The starting design is a 123-residue nanobody that rests its three CDR loops against a mostly helical surface of its target, the plasmid stabilization system protein ParE from Spirosoma. Every structure and outcome here is a computed prediction, with no experimental measurement behind it.

Target sequence: MDYTIAWSDEAKENYRLIALYLLDAFGFSVADKFTDTINSKLRILETMPFIGRRLDNLTAVRKLPLQPYNIIYYAVIERQVIVLNILDSRKIVVS

Starting nanobody: QVQLQESGGGLVQAGGSLRLSCTASGRTSSKLSMGWFRQAPGKEREFVATVDGVDGSIDYADSVKGRFTISRDNAKNTVYLQMNSLKPEDTAVYYCAARVGFGSRGPEYYDYWGQGTQVTVSS

Computed backbone of the complex, before any changes:
């Protein structure tokens, strides 16, 4: 295994909020599938960390789709893949 | 929804070992973070150990590092606490706890709790 996965605090909290929403609306089966899909994508990044497309205006940040609506944002620093956030592409909250 | 049941508590002499088990039942998931807290009489409930349901990472309170080992059997929805080199100050009611998301040291972040199992370490 060439790269390790780390999570930012923001990514951890946003994952939890999404998982809680899925659990409440659809049950553990749906929430668990979301977690499995995240882990499957992260496992790919452990060996192929550069497959995510670079952001146009933040080229150190890469994105990887997490179907159907979420996107994993991450950076590669030395031998770490740092999950910066997981966001729903449909629900941008303006504050 | 999720029910947690601890087992394995009891009386043991100092230097001895015990293994606690916590089984999750009802509508449960291997992706829940699970852990152990303990509470001695007249004291606050304190963090002992957790195993993260998202990435499997493990965390221990400093007071138990090297003596206690947490492990998880996802097929059985069971978490274990192997307690070695027990000391009288380990005497407490041990509680299993679970939460959605990454593990936390704060008991206030846990949504599901067992009823507790007594561990008594005699000198």
């Amino acid at each position: 295994m060439d790269y390790t996965i780390a999570w930012s605090d923001e990514a951890k909290e946003n994952y939890r909020l999404i998982a809680l929403y899925l659990l409440d609306a659809f049950g553990f089966s749906v929430a668990d599938k979301f977690t499995d899909t995240i882990n499957s994508k992260l496992r790919i990044l452990e060996t192929m960390p550069f497959i995510g497309r670079r952001l146009d205006n933040l080229t150190a940040v890469r994105k990887l789709p997490l179907q159907p609506y979420n996107i994993i944002y991450y950076a590669v620093i030395e031998r770490q893949v740092i999950v910066l956030n997981i966001l729903d592409s449909r629900k941008i909250v303006v504050s | 929804q999720v029910q947690l049941q601890e087992s394995g508590g009891g009386l043991v002499q100092a230097g001895g070992s015990l293994r606690l088990s916590c089984t999750a039942s009802g509508r449960t998931s291997s992706k829940l973070s699970m852990g152990w807290f303990r509470q001695a009489p007249g004291k606050e409930r304190e963090f002992v150990a957790t195993v993260d349901g998202v990435d499997g990472s493990i965390d221990y309170a400093d007071s138990v590092k090297g003596r206690f080992t947490i492990s998880r059997d996802n097929a059985k929805n069971t978490v274990y606490l192997q307690m070695n080199s027990l000391k009288p100050e380990d005497t407490a009611v041990y509680y299993c706890a679970a939460r959605v998301g990454f593990g936390s040291r704060g008991p206030e972040y846990y949504d599901y709790w067992g009823q507790g199992t007594q561990v008594t370490v005699s000198s």

Residues are numbered sequentially along each chain, not by an antibody scheme. In CDR1, binder Arg27, Ser29 and Leu32 gather on target Phe28, while binder Ser29 and Lys31 reach the acidic target residues Asp32 and Asp36. In CDR2, binder Val54 meets target Tyr15 and Asn39. In CDR3, binder Arg99 lies near target Arg16, Val100 touches target Leu20, and Phe102 sits against target Trp7, Lys12 and Tyr15.

Each trial mutates the incumbent, meaning the best nanobody so far, and is compared with it.

## Trial 1: positions 29 and 32

Problem: Binder Ser29 and Leu32 both touch target Phe28, and the serine hydrogen-bonds to target Asp32. Suppose S29E and L32F were present. Would the nanobody be predicted to become a poorer binder?

Solution: Yes, a poorer one, with no reliable placement on the target. Glutamate may be repelled by target Asp32, or phenylalanine may crowd the loop; the trial cannot separate the two. Both are discarded.

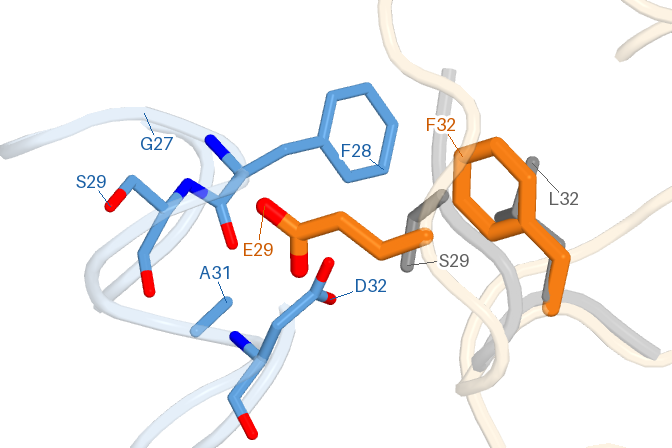
S29E and L32F overlaid on the incumbent's pose near target Phe28 and Asp32, with old side chains gray, new ones orange and target residues blue. Each close-up shows one of several predicted models, with close polar atoms joined by dashes; the text follows the consensus of the predictions, so the two can differ.

## Trial 2: position 102

Problem: Binder Phe102 packs against target Trp7, Lys12 and Tyr15. Characterise the predicted effect of F102M on binding.

Solution: Unfavourable: binding suffers, and the pose becomes uncertain. Methionine is also hydrophobic, but a flexible chain probably fits between these neighbours less well than a flat ring. Phe102 stays.

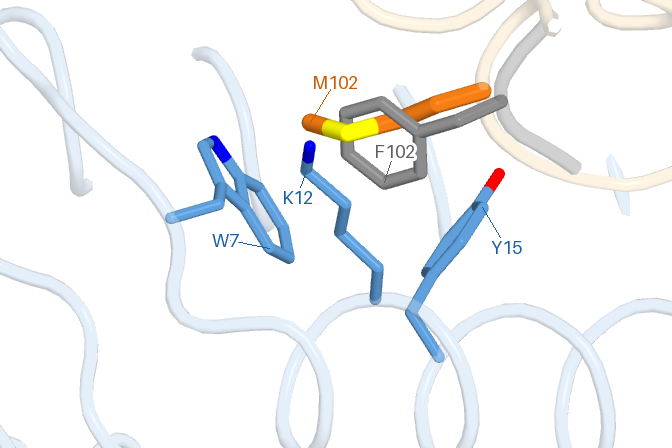
F102M beside target Trp7, Lys12 and Tyr15.

## Trial 3: position 99

Problem: Binder Arg99 sits close to another positive charge, target Arg16. Is predicted binding lower or higher after R99S?

Solution: Lower, and the model cannot settle on a pose. Removing an apparent repulsion brings no reward, which the contacts do not explain. Perhaps the long side chain supports CDR3. The arginine is retained.

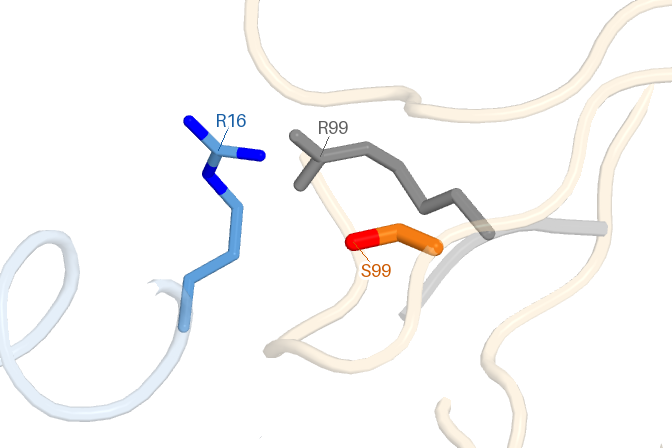
R99S beside target Arg16.

## Trial 4: positions 30 and 102

Problem: Binder Ser30 grazes target Asp32, and binder Phe102 lies against target Trp7, Lys12 and Tyr15. Could S30D with F102V cost the binder some of its predicted grip?

Solution: Yes, the grip loosens, and no dependable complex emerges. One mutation brings an acid near an acid and the other removes a ring, so either could be responsible. Neither is kept.

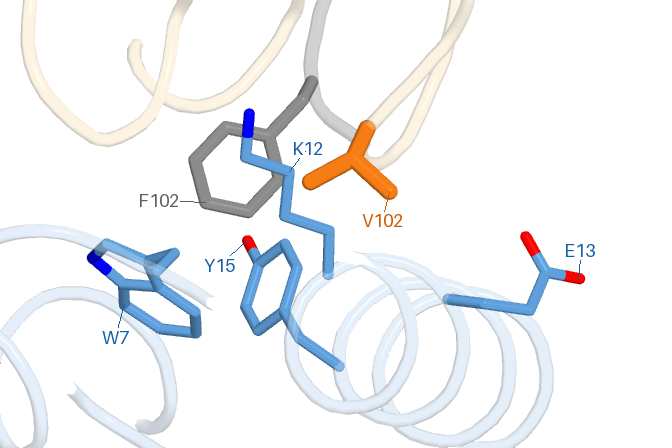
F102V overlaid on the incumbent's pose near target Trp7, Lys12 and Tyr15.

## Trial 5: position 31

Problem: Binder Lys31 leans on target Asp32 and Thr35 and forms a salt bridge with target Asp36. With K31H present, would the model expect a poorer binder?

Solution: No, a better one. Histidine keeps the packing and trades the salt bridge for a hydrogen bond to target Asp36. A compact ring may satisfy the acid while giving up less freedom than lysine does. This becomes the incumbent.

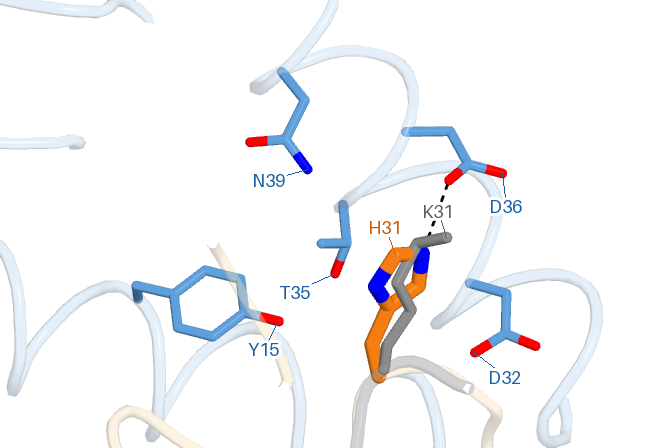
K31H among target Asp32, Thr35 and Asp36.

## Trial 6: positions 28, 100 and 102

Problem: Binder Thr28 brushes target Phe28, Val100 touches target Leu20, and Phe102 contacts target Trp7, Lys12 and Tyr15. Characterise the computed effect of T28W, V100W and F102R together.

Solution: Strongly unfavourable: binding suffers greatly, leaving no trustworthy pose. Two bulky rings and a positive charge near target Lys12 offer several possible causes, none isolated. The incumbent stands.

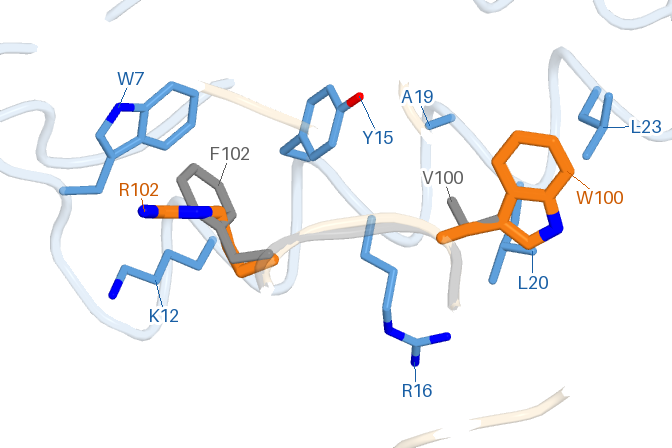
V100W and F102R overlaid on the incumbent's pose near target Trp7, Lys12, Tyr15 and Leu20.

## Trial 7: positions 29, 100 and 101

Problem: Binder Ser29 contacts target Phe28 and Asp32, Val100 meets target Leu20, and Gly101 skims target Tyr15 and Arg16. Is predicted binding lower or higher after S29T, V100T and G101P?

Solution: Much lower, and the placement is unresolved. Proline may distort CDR3, and threonine at 100 brings a hydroxyl to a greasy patch, but the blame cannot be divided. All three are dropped.

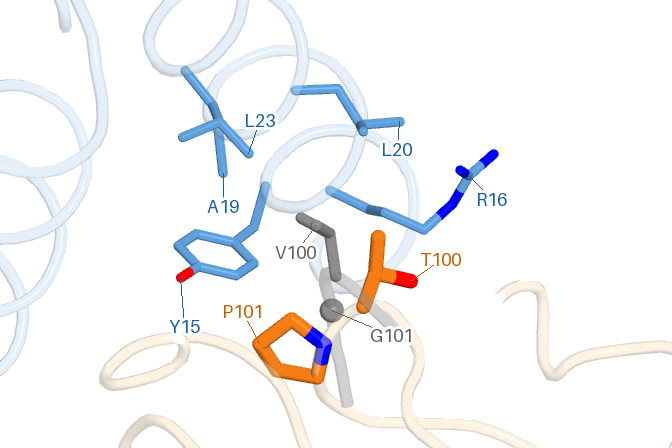
V100T and G101P overlaid on the incumbent's pose near target Tyr15, Arg16 and Leu20.

## Trial 8: positions 28 and 54

Problem: Binder Thr28 hardly touches target Phe28. In this incumbent, binder Val54 packs against target Trp7 and Tyr15, with a backbone hydrogen bond to target Asn39. Could T28F with V54T weaken the modelled grip?

Solution: Yes, it loosens sharply, with no convincing pose. A polar group at 54 may suit its aromatic neighbours badly, though added bulk at 28 could matter as much. The incumbent is unchanged.

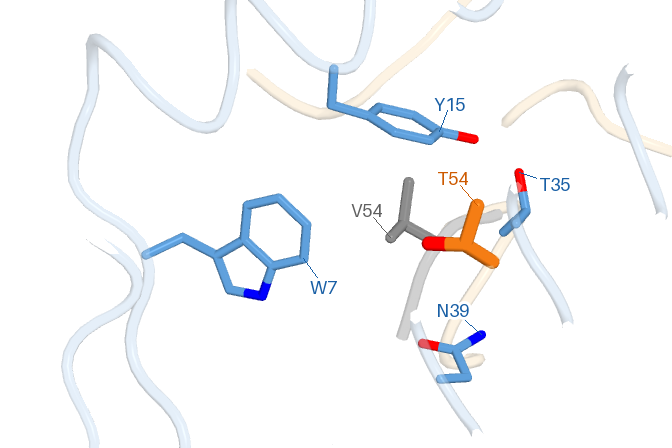
V54T overlaid on the incumbent's pose near target Trp7, Tyr15 and Asn39.

## Trial 9: position 100

Problem: Binder Val100 rests on target Leu20. Suppose V100I were present. Would the predicted binder be poorer?

Solution: No, better. Isoleucine reaches target Ala19 and Leu23 as well as Leu20, and its backbone hydrogen-bonds to target Arg16. The extra carbon plausibly covers more of this hydrophobic helix face. V100I enters the incumbent.

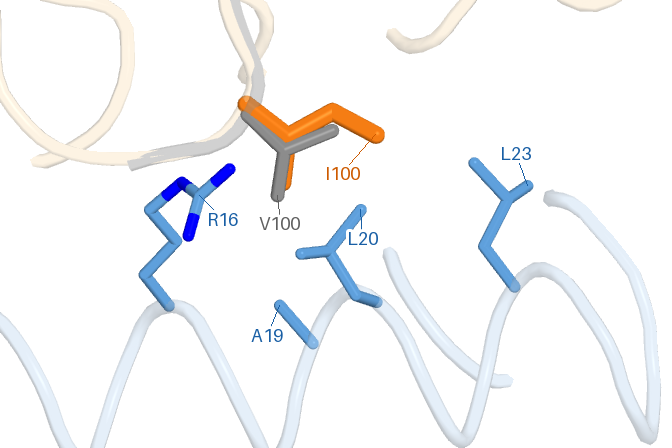
V100I beside target Arg16, Ala19, Leu20 and Leu23.

## Trial 10: positions 54 and 101

Problem: Binder Val54 contacts target Tyr15 and Asn39, while binder Gly101 lightly touches target Tyr15 and Arg16. Characterise the predicted effect of V54A with G101L.

Solution: Very unfavourable: binding falls steeply, and the nanobody cannot be placed with confidence. Alanine may leave a gap, leucine may lack room, or both. The pair is set aside.

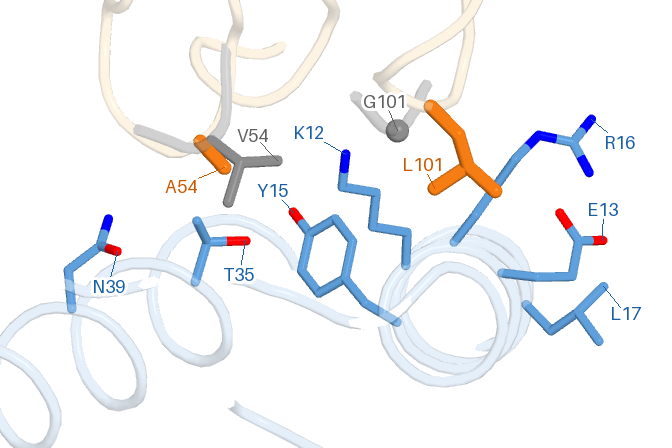
V54A and G101L overlaid on the incumbent's pose near target Tyr15, Arg16 and Asn39.

## Trial 11: position 26

Problem: Binder Gly26 makes only glancing contact with target Phe28. Is computed binding lower or higher after G26D?

Solution: Lower. The aspartate finds no lasting partner, the pose shifts, and binder Arg27 loses its packing on target Phe28. Glycine may permit a backbone shape that positions its neighbour. It stays.

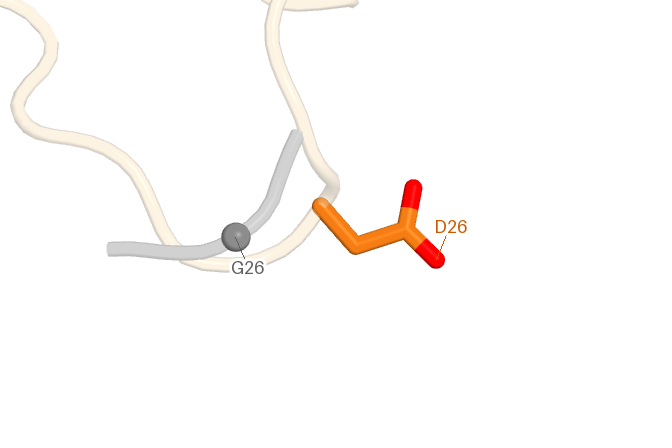
G26D with the old binder overlaid on the new pose, and no target residue close enough to draw.

## Trial 12: positions 100 and 110

Problem: Binder Ile100 covers target Ala19, Leu20 and Leu23 and bonds through its backbone to target Arg16. Binder Tyr110 has no consistent target contact. Could I100V with Y110W cost some predicted grip?

Solution: No, the grip tightens. Valine loses target Leu23 but keeps the other contacts, and Trp110 gains no steady partner, so the contacts do not explain the improvement. This design differs from that of trial 5 only by Y110W, suggesting that tryptophan helps indirectly, perhaps by bracing CDR3. Both mutations carry forward.

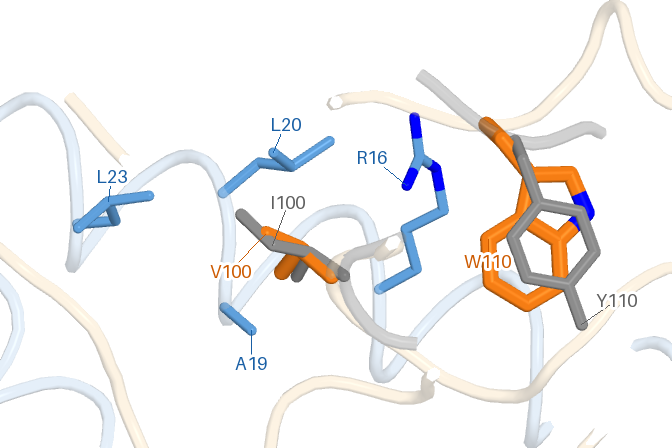
I100V and Y110W, with target Arg16, Ala19, Leu20 and Leu23.

## Trial 13: position 102

Problem: Binder Phe102 still lies against target Trp7, Lys12 and Tyr15. If F102E were present, would a poorer binder be predicted?

Solution: Yes, a far poorer one, lacking a credible pose. Glutamate could in principle pair with target Lys12, but that apparently cannot replace a ring's packing. As with methionine, giving up the aromatic surface seems costly. Phenylalanine remains.

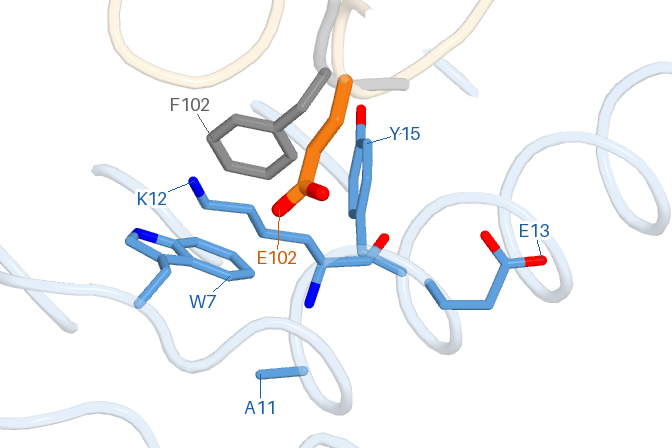
F102E overlaid on the incumbent's pose near target Trp7, Lys12 and Tyr15.

## Trial 14: position 101

Problem: Binder Gly101 just brushes target Tyr15 and Arg16. Characterise the modelled effect of G101Q alone.

Solution: Strongly unfavourable: binding suffers badly and the pose is in doubt. The loop may pass too close to the helix for a side chain, or need a bend that glycine makes most easily. The mutation is rejected.

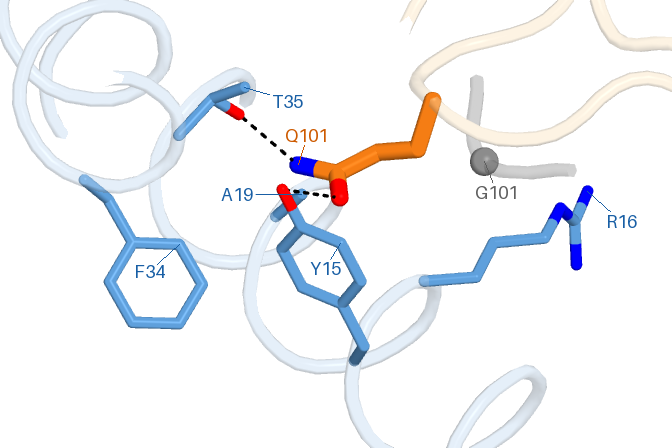
G101Q near target Tyr15, Arg16 and Ala19.

## Trial 15: position 29

Problem: Binder Ser29 touches target Phe28 and hydrogen-bonds to target Asp32. Is predicted binding lower or higher after S29M?

Solution: Higher. Methionine packs against target Leu23, Phe28 and Ala31, a nonpolar patch that serine is probably too small to fill. Target Asp32 finds other partners, bonding to the side chain and backbone of binder Ser30 and the backbone of binder His31. S29M joins the incumbent.

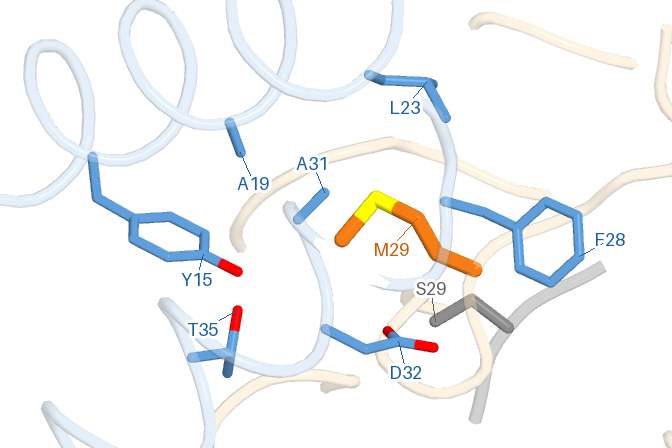
S29M among target Leu23, Phe28, Ala31 and Asp32.

## Trial 16: position 31

Problem: Binder His31 packs against target Asp32 and Thr35, hydrogen-bonding to Asp36 and, through its backbone, to Asp32. Could H31T cost the binder some of its expected grip?

Solution: No, the grip stays about as before. Threonine touches target Ala31 and hydrogen-bonds to its backbone and to target Asp32 and Thr35. Binder Thr28 and Ser30 gain bonds to target Asp32 and Asp36 respectively, and binder Val2 reaches target Phe28. However, binder Met29 loses all its packing, so gains and losses appear to cancel. The incumbent keeps His31.

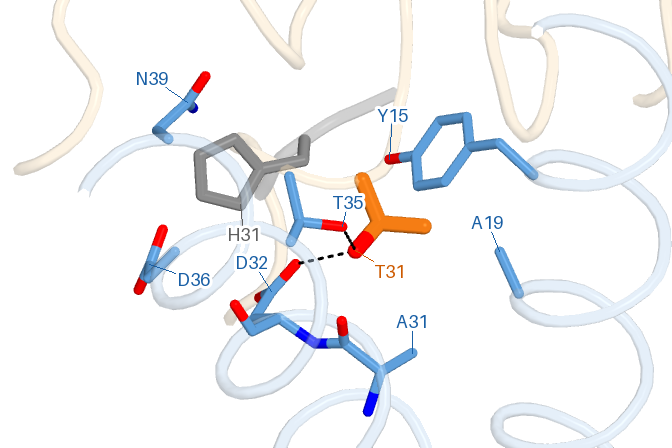
H31T beside target Ala31, Asp32, Thr35 and Asp36.

## Trial 17: positions 29, 54 and 57

Problem: Binder Met29 touches target Leu23, Phe28 and Ala31, Val54 contacts target Tyr15 and Asn39, and Ser57 has no steady partner. Suppose M29F, V54I and S57D were present. Would the modelled binder be poorer?

Solution: No, better. Binder Phe29 packs against target Leu23, Ala31 and Asp32, leaving target Phe28. Binder Ile54 keeps valine's contacts and adds target Trp7 and Thr35, while Asp57 stays unengaged. Binder Val100 now reaches target Leu23, though His31 loses its backbone bond to target Asp32. Fuller hydrophobic packing is a likely reason, but no single mutation can be credited. All three are adopted.

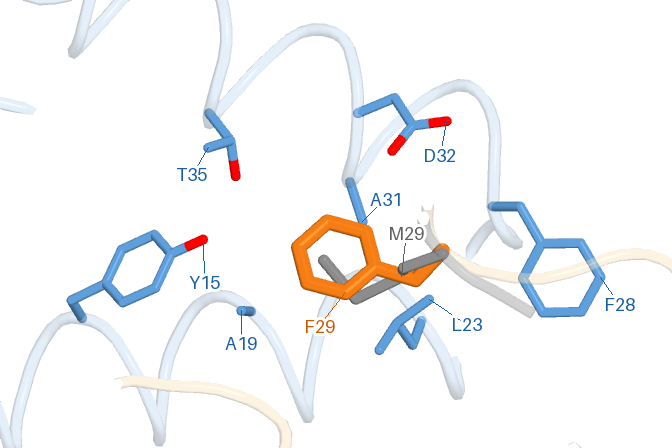
M29F among target Leu23, Phe28, Ala31 and Asp32.

## Trial 18: position 101

Problem: Binder Gly101 has only faint contact with target Tyr15 and Arg16. Characterise the predicted effect of G101S.

Solution: Strongly unfavourable: binding drops a long way. Serine packs against both residues and hydrogen-bonds to the backbone of target Lys12, but binder Phe102 loses its contact with target Tyr15. Even a small side chain seems to disturb the loop, consistent with the larger replacements tried here. Glycine stays.

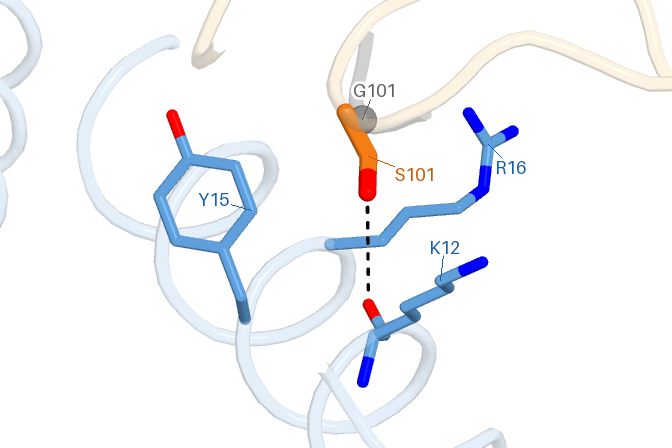
G101S beside target Lys12, Tyr15 and Arg16.

## Trial 19: position 28

Problem: Binder Thr28 grazes target Phe28 and Asp32. Is computed binding lower or higher after T28V?

Solution: Lower. Valine brushes only target Phe28, and binder Ile54 loses contact with target Thr35. The two side chains are similar in shape, so threonine's hydroxyl may help seat CDR1, although such light contacts explain little. Thr28 is retained.

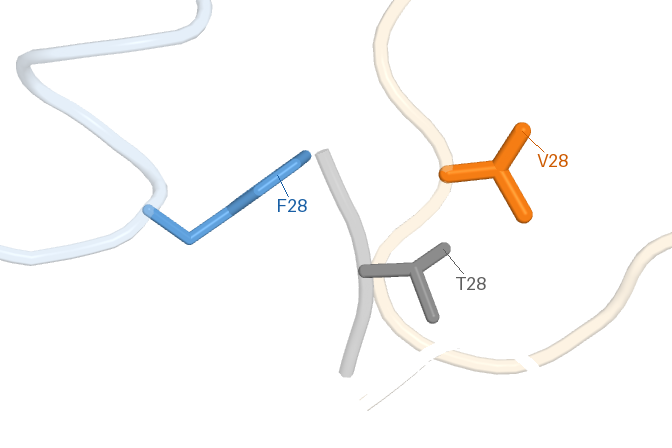
T28V beside target Phe28.

## The resulting design

The best design overall comes from trial 17 and is predicted to bind far better than the start, with a confidently modelled interface.

Final nanobody: QVQLQESGGGLVQAGGSLRLSCTASGRTFSHLSMGWFRQAPGKEREFVATVDGIDGDIDYADSVKGRFTISRDNAKNTVYLQMNSLKPEDTAVYYCAARVGFGSRGPEYWDYWGQGTQVTVSS

Its net mutations are S29F, K31H, V54I, S57D and Y110W. Binder Arg99 now packs against target Arg16 despite their shared charge, and binder Asp111 forms a salt bridge with that same target arginine.

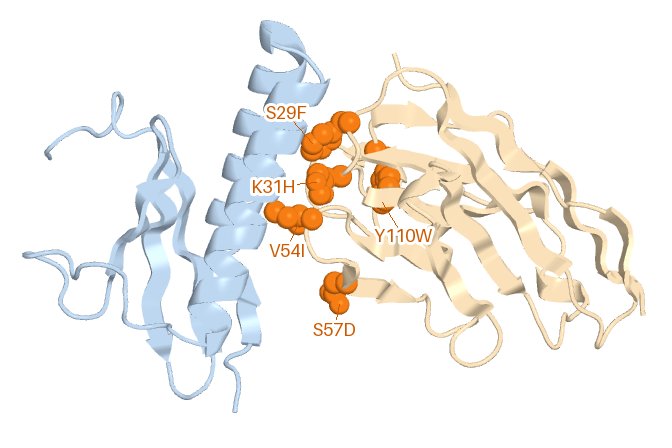
The final complex, with the target pale blue, the binder pale orange and side chains that differ from the start as orange spheres.

## What this target wants

The predictions favour hydrophobic side chains at four binder positions. Position 102 wants phenylalanine against target Trp7, Lys12 and Tyr15. Position 100 takes valine or isoleucine over target Ala19, Leu20 and Leu23. Position 54 takes the same pair beside target Tyr15, with its backbone bonded to target Asn39. Position 29 suits methionine or phenylalanine against target Leu23 and Ala31.

Facing target Asp32 and Asp36, they favour hydrogen-bond donors: serine at binder position 30, and histidine or threonine at 31. Binder Trp110 appears to help from outside the interface.

The predictions argue against any side chain at binder position 101, against giving up the ring at 102, and for leaving binder Gly26, Thr28 and Arg99 alone. Every variant that adds an acid to CDR1 or a large ring at 28 also fares worse, though mostly alongside other mutations. On this surface, a residue that scarcely touches the target is not necessarily free to change.